# Substitutions in a minibinder against a DUF1330 protein

The target is a DUF1330 domain-containing protein from Pseudomonadota, and the sequence used here may be just one domain of it.

Target sequence: MSDKVYVIANFEISNSEEFRNYEKGFFGILKKHGGEFITFDDTPEKIEGEELKGRVAMWTFNSKNEFDSWYNDEEYQKLSKDHRHPNSVMHNLSVIKSLG

Starting binder, 64 residues: SELQEVERQVFSMISKVAGDPEKVDAIFDALIRFESGSPEEREEIKKVLQKMKQEIEEELAAQQ

The site on the target combines a helical stretch, bearing Arg20, Glu23, Lys24, Phe27 and Lys31, with strands that supply Phe37, Phe40, Asp41 and Arg55. The binder faces it with its first two helices and the loop between them.

Every structure and binding outcome here is computed rather than measured. Each round alters the template, meaning the best design so far. From here on, residues belong to the binder unless marked as the target's.

## Round 1: Ser36Arg

Does Ser36Arg hurt or help binding?

Prediction: Neither. Ser36, in helix 2, has no stable partner, whereas arginine reaches target Glu17 to form a salt bridge. The new ion pair brings no evident benefit, and the template keeps its serine.

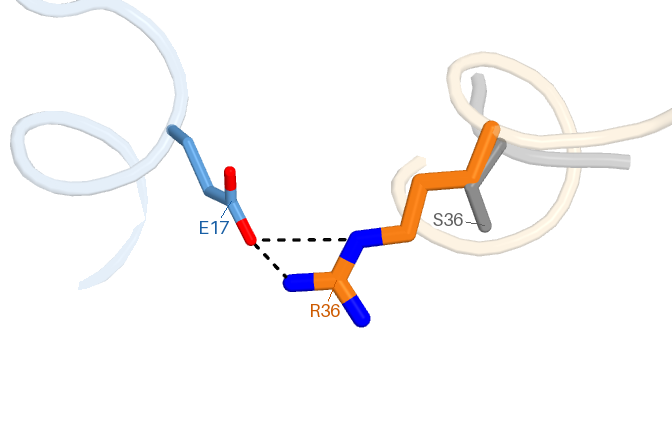
Ser36Arg beside target Glu17, with the old side chain in gray, the new one in orange and the target in blue. The close-ups each come from a single predicted structure, whose polar contacts are dashed; the text counts only contacts that most of the models share.

## Round 2: Phe11Val

Does Phe11Val strengthen binding?

Prediction: No, binding gets weaker. Phe11, in helix 1, nestles against target Glu23, Phe27, Phe37 and Phe40. Valine still meets the aromatic rings but loses target Glu23, and Glu7 comes away from target Phe40. The smaller side chain probably underfills this patch, so Phe11 stays.

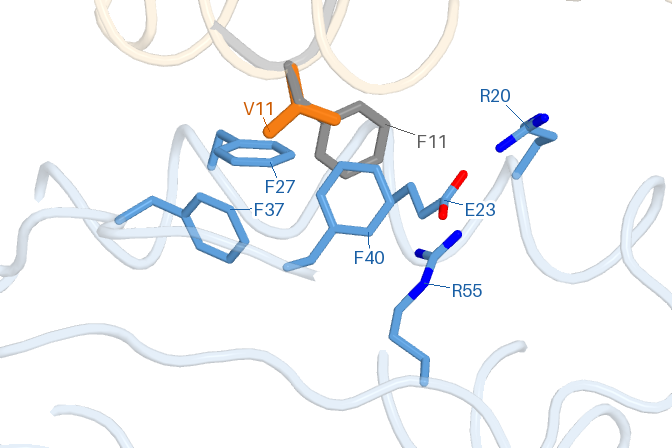
Phe11Val with target Glu23, Phe27, Phe37 and Phe40.

## Round 3: Ala18Trp

Does Ala18Trp sacrifice binding strength?

Prediction: Yes, strength is sacrificed. Ala18, in the loop, rests on target Phe27 and Lys31. Tryptophan keeps the lysine contact but trades the phenylalanine for target Gly35 and Glu36. It seems too bulky for the spot alanine occupies, and is not kept.

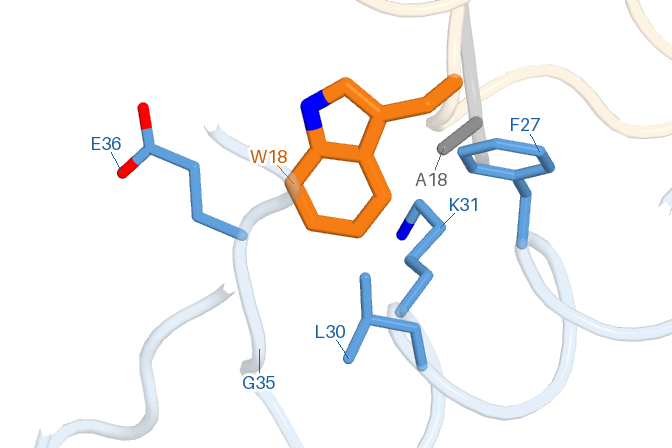
Ala18Trp with target Phe27, Lys31, Gly35 and Glu36.

## Round 4: Ser15Phe

What's the verdict on Ser15Phe?

Prediction: Unfavorable, with weaker binding. Ser15, in helix 1, grazes target Phe27 and Phe37, while phenylalanine only brushes the latter. The ring apparently adds bulk without finding useful packing, even with aromatic neighbors. Serine remains.

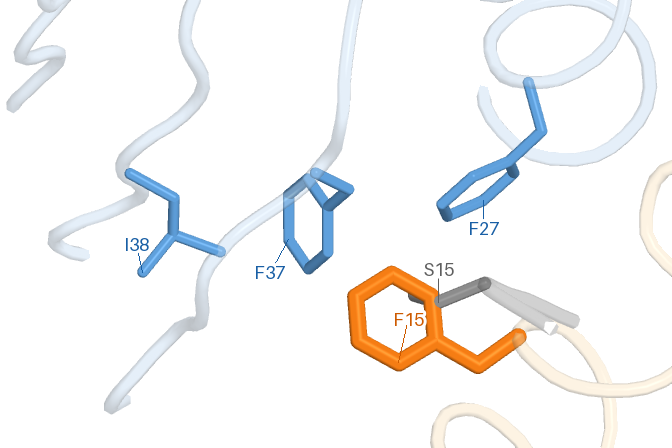
Ser15Phe with target Phe27, Phe37 and Ile38.

## Round 5: Glu7Arg

What's the binding verdict on Glu7Arg?

Prediction: Unfavorable, as binding weakens. Glu7, in helix 1, forms salt bridges with target Arg20 and Arg55 and lies against target Phe40, though it is also near the acidic target Glu23 and Asp42. Arginine exchanges all this for a bridge to target Asp42.

Elsewhere, Val24 gains contact with target Lys24, but Phe28 leaves target Phe27 and Leu31 leaves target Arg20. The losses plausibly outweigh the gains, and Glu7 stays.

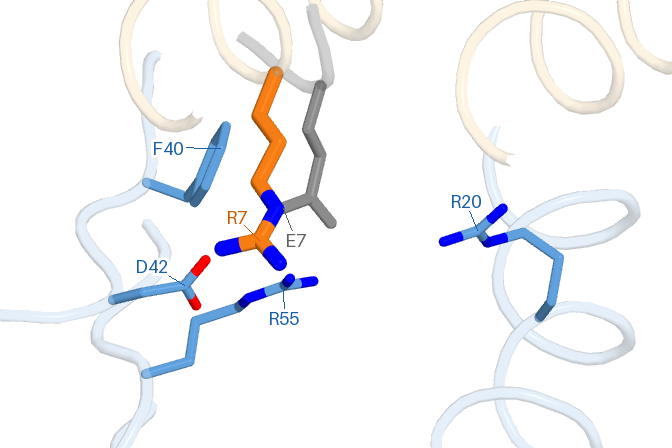
Glu7Arg with target Arg20, Phe40, Asp42 and Arg55.

## Round 6: Phe28Tyr

Does Phe28Tyr hurt or help?

Prediction: It hurts. Phe28, in helix 2, lies across target Arg20, Glu23, Lys24 and Phe27. Tyrosine adds a hydrogen bond to target Glu23 but loses target Phe27, while Leu31 parts from target Arg20. The hydroxyl may be awkward to accommodate here, and the template is unchanged.

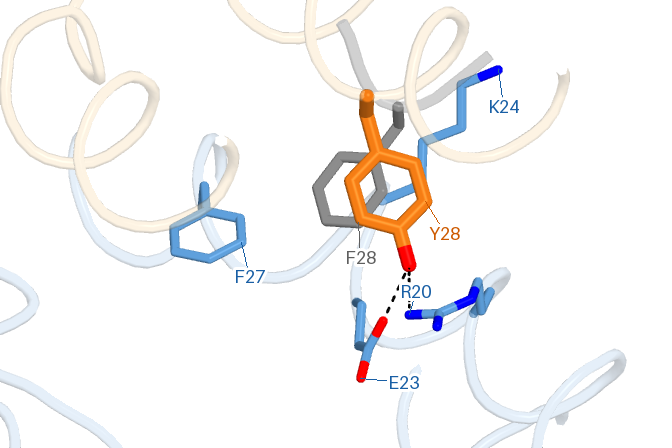
Phe28Tyr with target Arg20, Glu23, Lys24 and Phe27.

## Round 7: Glu7Arg/Ser15Ala/Ser36Arg

Does Glu7Arg/Ser15Ala/Ser36Arg strengthen binding?

Prediction: No, binding gets weaker. Arg7 pairs with target Asp42 but puts positive charge beside target Arg20 and Arg55, formerly the glutamate's partners. Ala15 retains only a faint touch on target Phe37, and Arg36 again bridges to target Glu17. Round 5 makes Glu7Arg a likely contributor to the loss. None of these substitutions is carried forward.

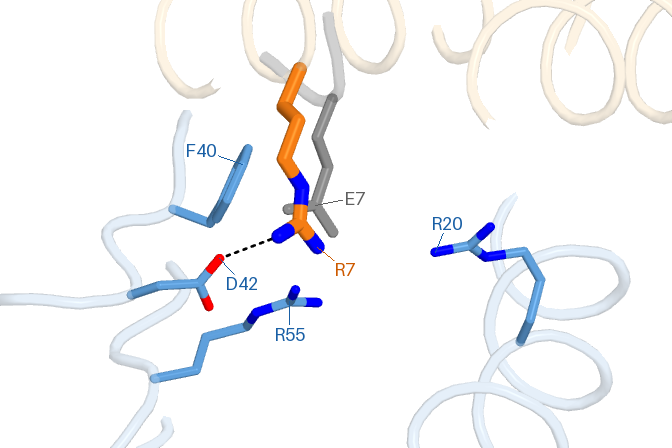
Glu7Arg from this combination, with target Arg20, Phe40, Asp42 and Arg55.

## Round 8: Arg8Glu/Phe11Leu/Ala18Thr

Does Arg8Glu/Phe11Leu/Ala18Thr sacrifice binding strength?

Prediction: Yes, a great deal of it. In the template, Arg8 of helix 1 leans on target Phe40 and hydrogen-bonds to its backbone, Phe11 fills the aromatic patch, and Ala18 meets target Phe27 and Lys31. The variant cannot be placed reliably on the target, so we can neither read its contacts nor blame one substitution. It is discarded.

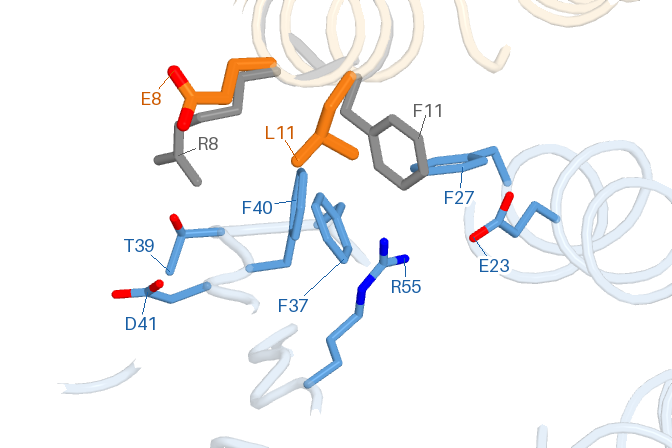
Phe11Leu and Arg8Glu, laid onto the template's pose, with target Phe27, Phe37, Phe40 and Asp41.

## Round 9: Leu31Lys

What's the verdict on Leu31Lys?

Prediction: Unfavorable, with much weaker binding. Leu31, in helix 2, sits against target Arg20. Lysine brings a positive charge next to that arginine, which also loses its salt bridge with Glu7. Repulsion is the likely cause, and lysine is rejected.

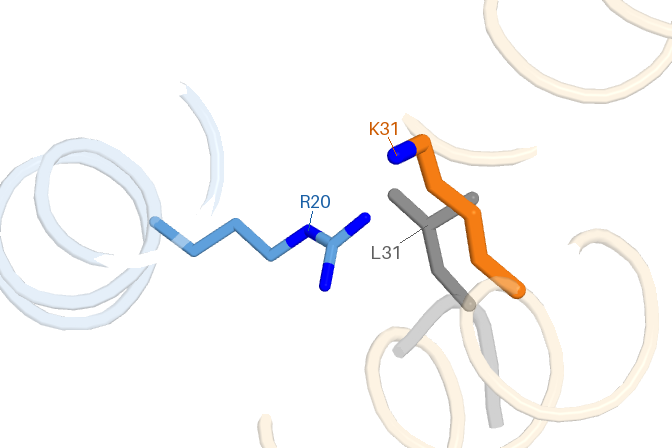
Leu31Lys beside target Arg20.

## Round 10: Gln4Glu/Ile32Asp/Ser36Arg

What's the binding verdict on Gln4Glu/Ile32Asp/Ser36Arg?

Prediction: Favorable, with stronger binding. In helix 2, Asp32 replaces isoleucine's packing against target Arg20 with salt bridges to target Arg20 and Lys24, and Arg36 pairs with target Glu17. In helix 1, the previously unengaged position 4 now places an acid near target Asp41. Meanwhile, Asp29 loses its bridge to target Lys24, and Glu7 is no longer close to target Glu23.

Asp32 is a tempting explanation, since Ser36Arg alone makes no difference, but no variant isolates it. All three substitutions enter the template.

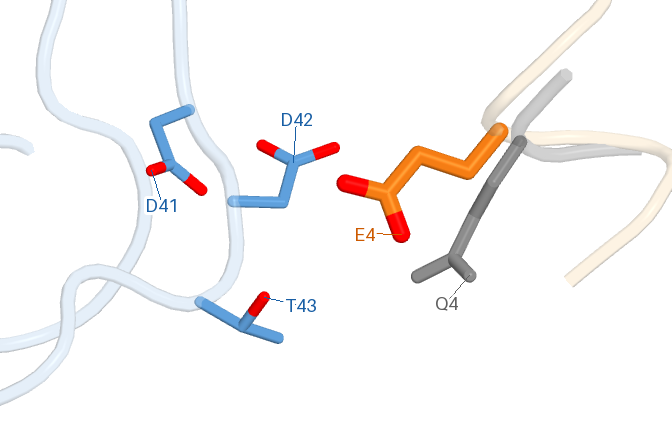
Gln4Glu with target Asp41, Asp42 and Thr43.

## Round 11: Arg8Tyr

Does Arg8Tyr hurt or help?

Prediction: It hurts. Tyrosine merely skims target Phe40, giving up arginine's packing and backbone hydrogen bond. Glu7 also loses target Arg20, and Phe11 loses target Glu23. In return, Ser15 settles on target Phe37, Asp29 regains target Lys24 and Glu4 escapes target Asp41. Such widespread changes suggest that Arg8 helps position helix 1, and it stays.

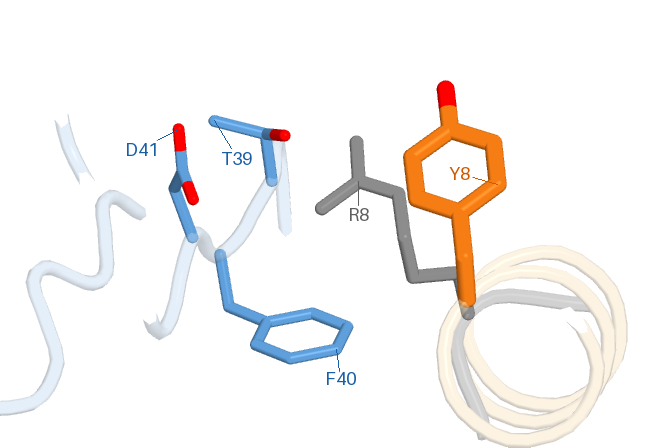
Arg8Tyr with target Thr39, Phe40 and Asp41.

## Round 12: Ile14Ala

Does Ile14Ala strengthen binding?

Prediction: Yes, it strengthens binding. At this helix 1 position, both isoleucine and alanine touch target Phe27, so the contacts do not explain the gain. Perhaps a methyl group fits more easily against the ring. Ala14 joins the template.

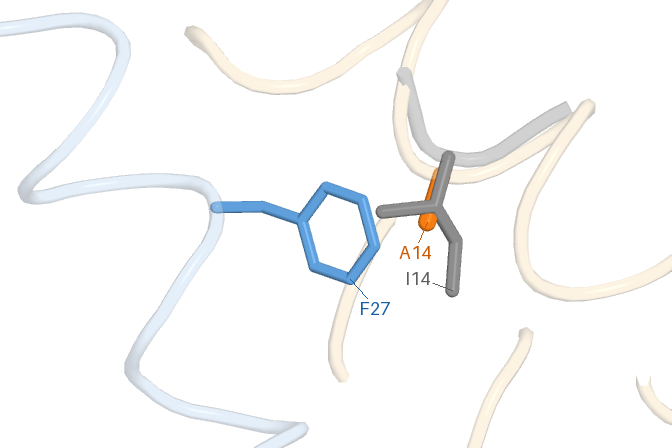
Ile14Ala beside target Phe27.

## Round 13: Gln50Glu

Does Gln50Glu sacrifice binding strength?

Prediction: No, strength is preserved. Position 50 lies in helix 3, and neither side chain makes lasting contact with the target, which presumably leaves the added charge little to act on. Gln50 remains.

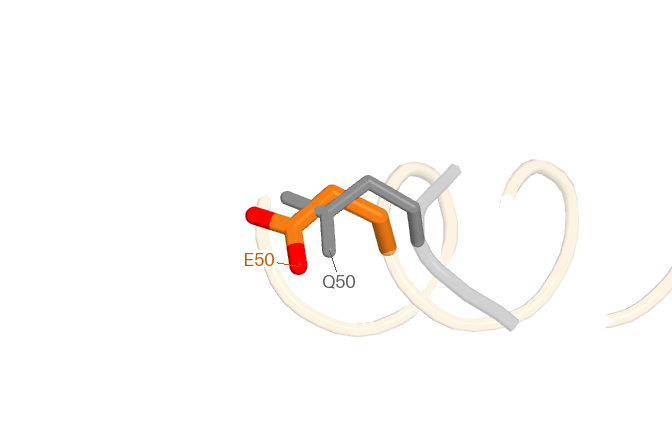
Gln50Glu, with no target residue near enough to draw.

## Round 14: Gln54Arg

What's the verdict on Gln54Arg?

Prediction: Neutral, with binding essentially unchanged. This position is also in helix 3, and even the longer, positive arginine finds no regular partner on the target. The template keeps Gln54.

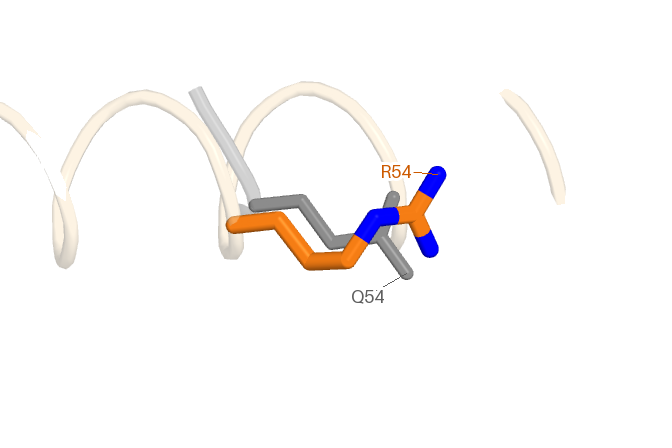
Gln54Arg, with no target residue within drawing range.

## Round 15: Phe28Tyr

What's the binding verdict on Phe28Tyr in the current template?

Prediction: Unfavorable, with far weaker binding. Tyrosine again hydrogen-bonds to target Glu23, this time keeping all of phenylalanine's packing. Target Lys24 gains contact with Val24 but loses its bridge to Asp32.

Losing target Phe27 therefore cannot explain both tyrosine results. A possible common cause is that confining the hydroxyl costs more than its hydrogen bond repays. Phe28 stays.

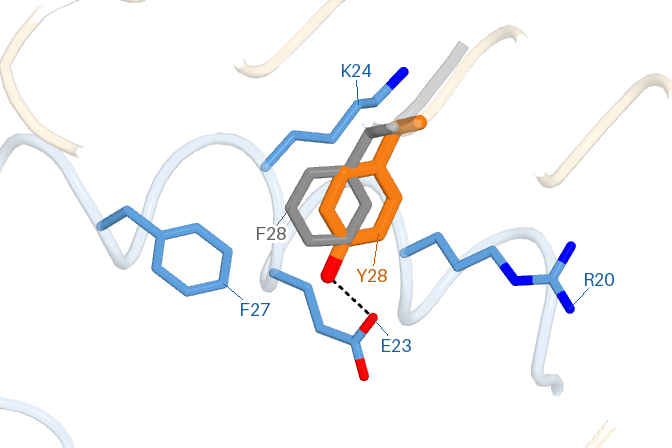
Phe28Tyr in this template, with target Arg20, Glu23, Lys24 and Phe27.

## Round 16: Glu7Arg

Does Glu7Arg hurt or help the current template?

Prediction: Neither. Glu7 now bridges only to target Arg20 and still lies near target Asp42. Arginine pairs with that aspartate and rests on target Phe40, though close to target Arg20 and Arg55, while Asp29 recovers target Lys24. Compared with round 5, glutamate seems to have less to lose, so the trade may balance. Glu7 is retained.

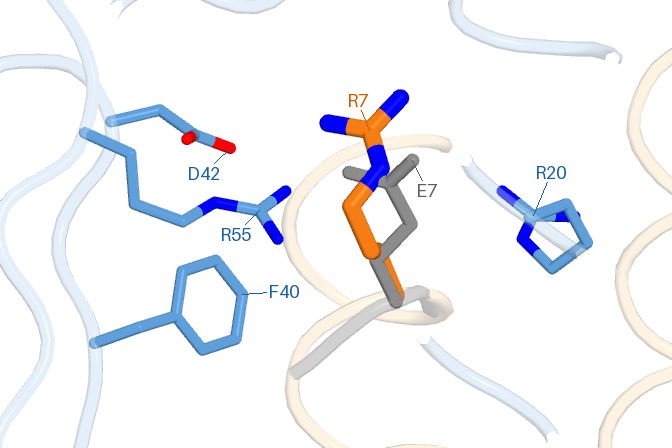
Glu7Arg in this template, with target Arg20, Phe40, Asp42 and Arg55.

## Round 17: Leu31Ala

Does Leu31Ala sacrifice binding strength?

Prediction: No, strength improves. Alanine only grazes target Arg20, where leucine lay against it. Val24 and Asp29 engage target Lys24, and Glu7 is clear of target Asp42, but the bridges from Asp32 to target Lys24 and from Glu35 to target Arg20 disappear.

These mixed changes give no clear explanation. Taken with round 9, the result suggests that target Arg20 suits a small, uncharged neighbor here. Ala31 enters the template.

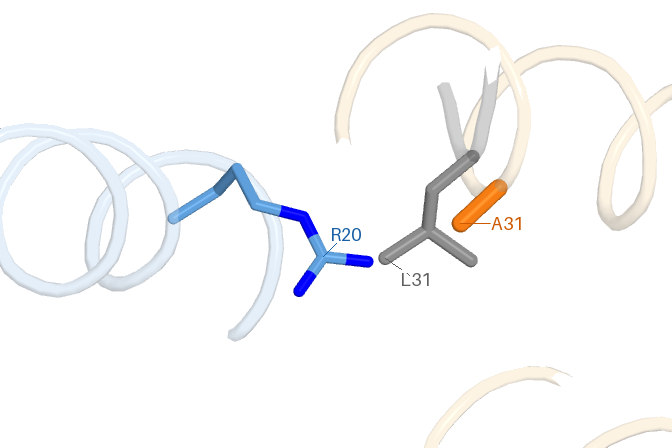
Leu31Ala beside target Arg20.

## Round 18: Phe11Leu/Ala18Gly/Val24Ala

What's the verdict on Phe11Leu/Ala18Gly/Val24Ala?

Prediction: Unfavorable, with much weaker binding. Leu11 holds target Phe27 and Phe40 but loses target Glu23 and Phe37. Gly18 has only glancing contact with target Phe27, Gly28 and Lys31, and Ala24, in helix 2, scarcely reaches target Lys24. Although Glu7 gains a bridge to target Arg55, thinner packing probably dominates. No single substitution can be blamed, and none is kept.

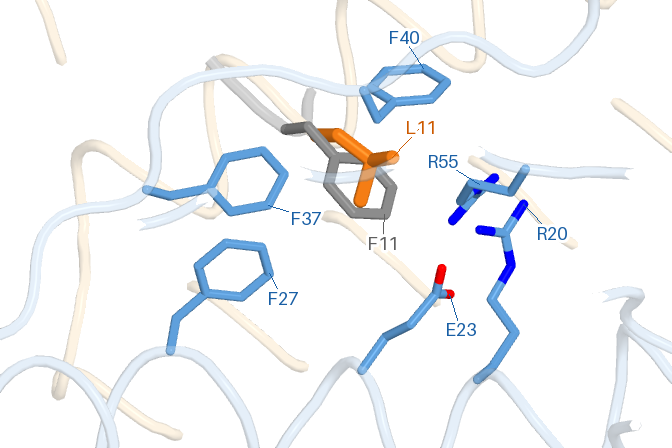
Phe11Leu with target Glu23, Phe27, Phe37 and Phe40.

## Round 19: Glu5Arg/Glu7Arg/Asp25Lys

What's the binding verdict on Glu5Arg/Glu7Arg/Asp25Lys?

Prediction: Unfavorable, as binding weakens. Position 5, in helix 1, remains unengaged, and position 25, in helix 2, loses its light touch on target Lys24. Arg7 meets target Phe40 and bridges to target Asp42, but faces the like charges of target Arg20 and Arg55. Asp32 and Glu35 regain their bridges, while Val24 leaves target Lys24. Added positive charge may suit this basic region poorly, though the substitutions cannot be separated. The template stands.

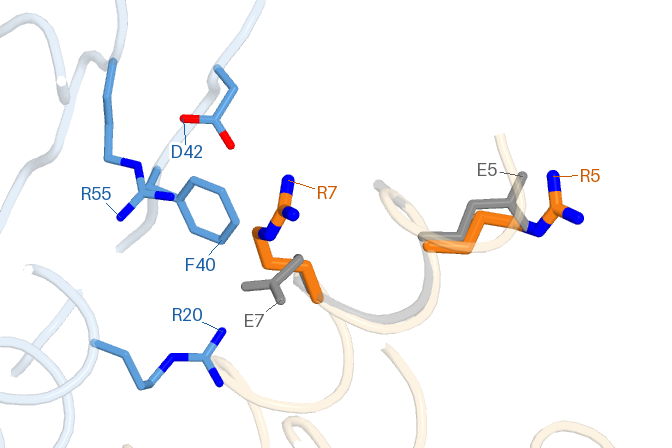
Glu7Arg and Glu5Arg with target Arg20, Phe40, Asp42 and Arg55.

## What this target wants from a binder

The best design is the template from round 17, carrying Gln4Glu/Ile14Ala/Leu31Ala/Ile32Asp/Ser36Arg. It is predicted to bind far better than the start, with a confidently modelled interface.

Final sequence: SELEEVERQVFSMASKVAGDPEKVDAIFDAADRFERGSPEEREEIKKVLQKMKQEIEEELAAQQ

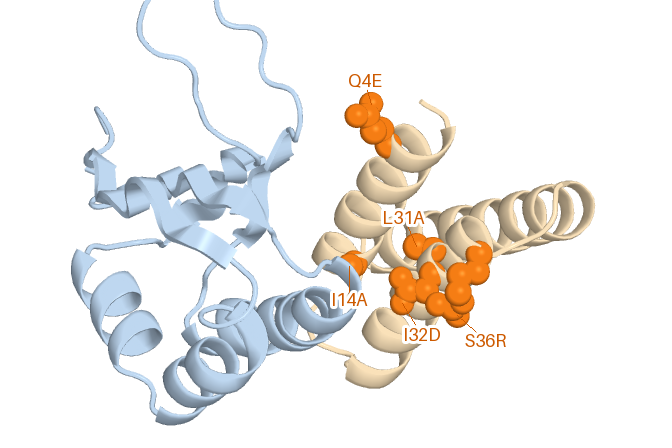
The final complex, with the target in pale blue, the binder in pale orange and side chains that differ from the start as orange spheres.

The predictions favor phenylalanine anchors: Phe11 against target Phe27, Phe37 and Phe40, and Phe28 along the target helix from Arg20 to Phe27. They also favor Arg8, which holds the backbone of target Phe40. Around these, compact side chains do best, with Ala14, Ser15 and Ala18 by target Phe27 and Ala31 by target Arg20.

Opposite the target's basic residues, the favored design offers acids. Glu7 and Asp32 pair with target Arg20, and Asp29 pairs with target Lys24, which Val24 also contacts. The preference for Glu7 depends on the surrounding sequence, while the substitutions tried in helix 3 make little difference.

The predictions argue against shrinking Phe11, putting tyrosine at 8 or 28, adding large rings at 15 or 18, and placing positive charge at 31. They favor a good overall fit, which an extra hydrogen bond or salt bridge does not guarantee.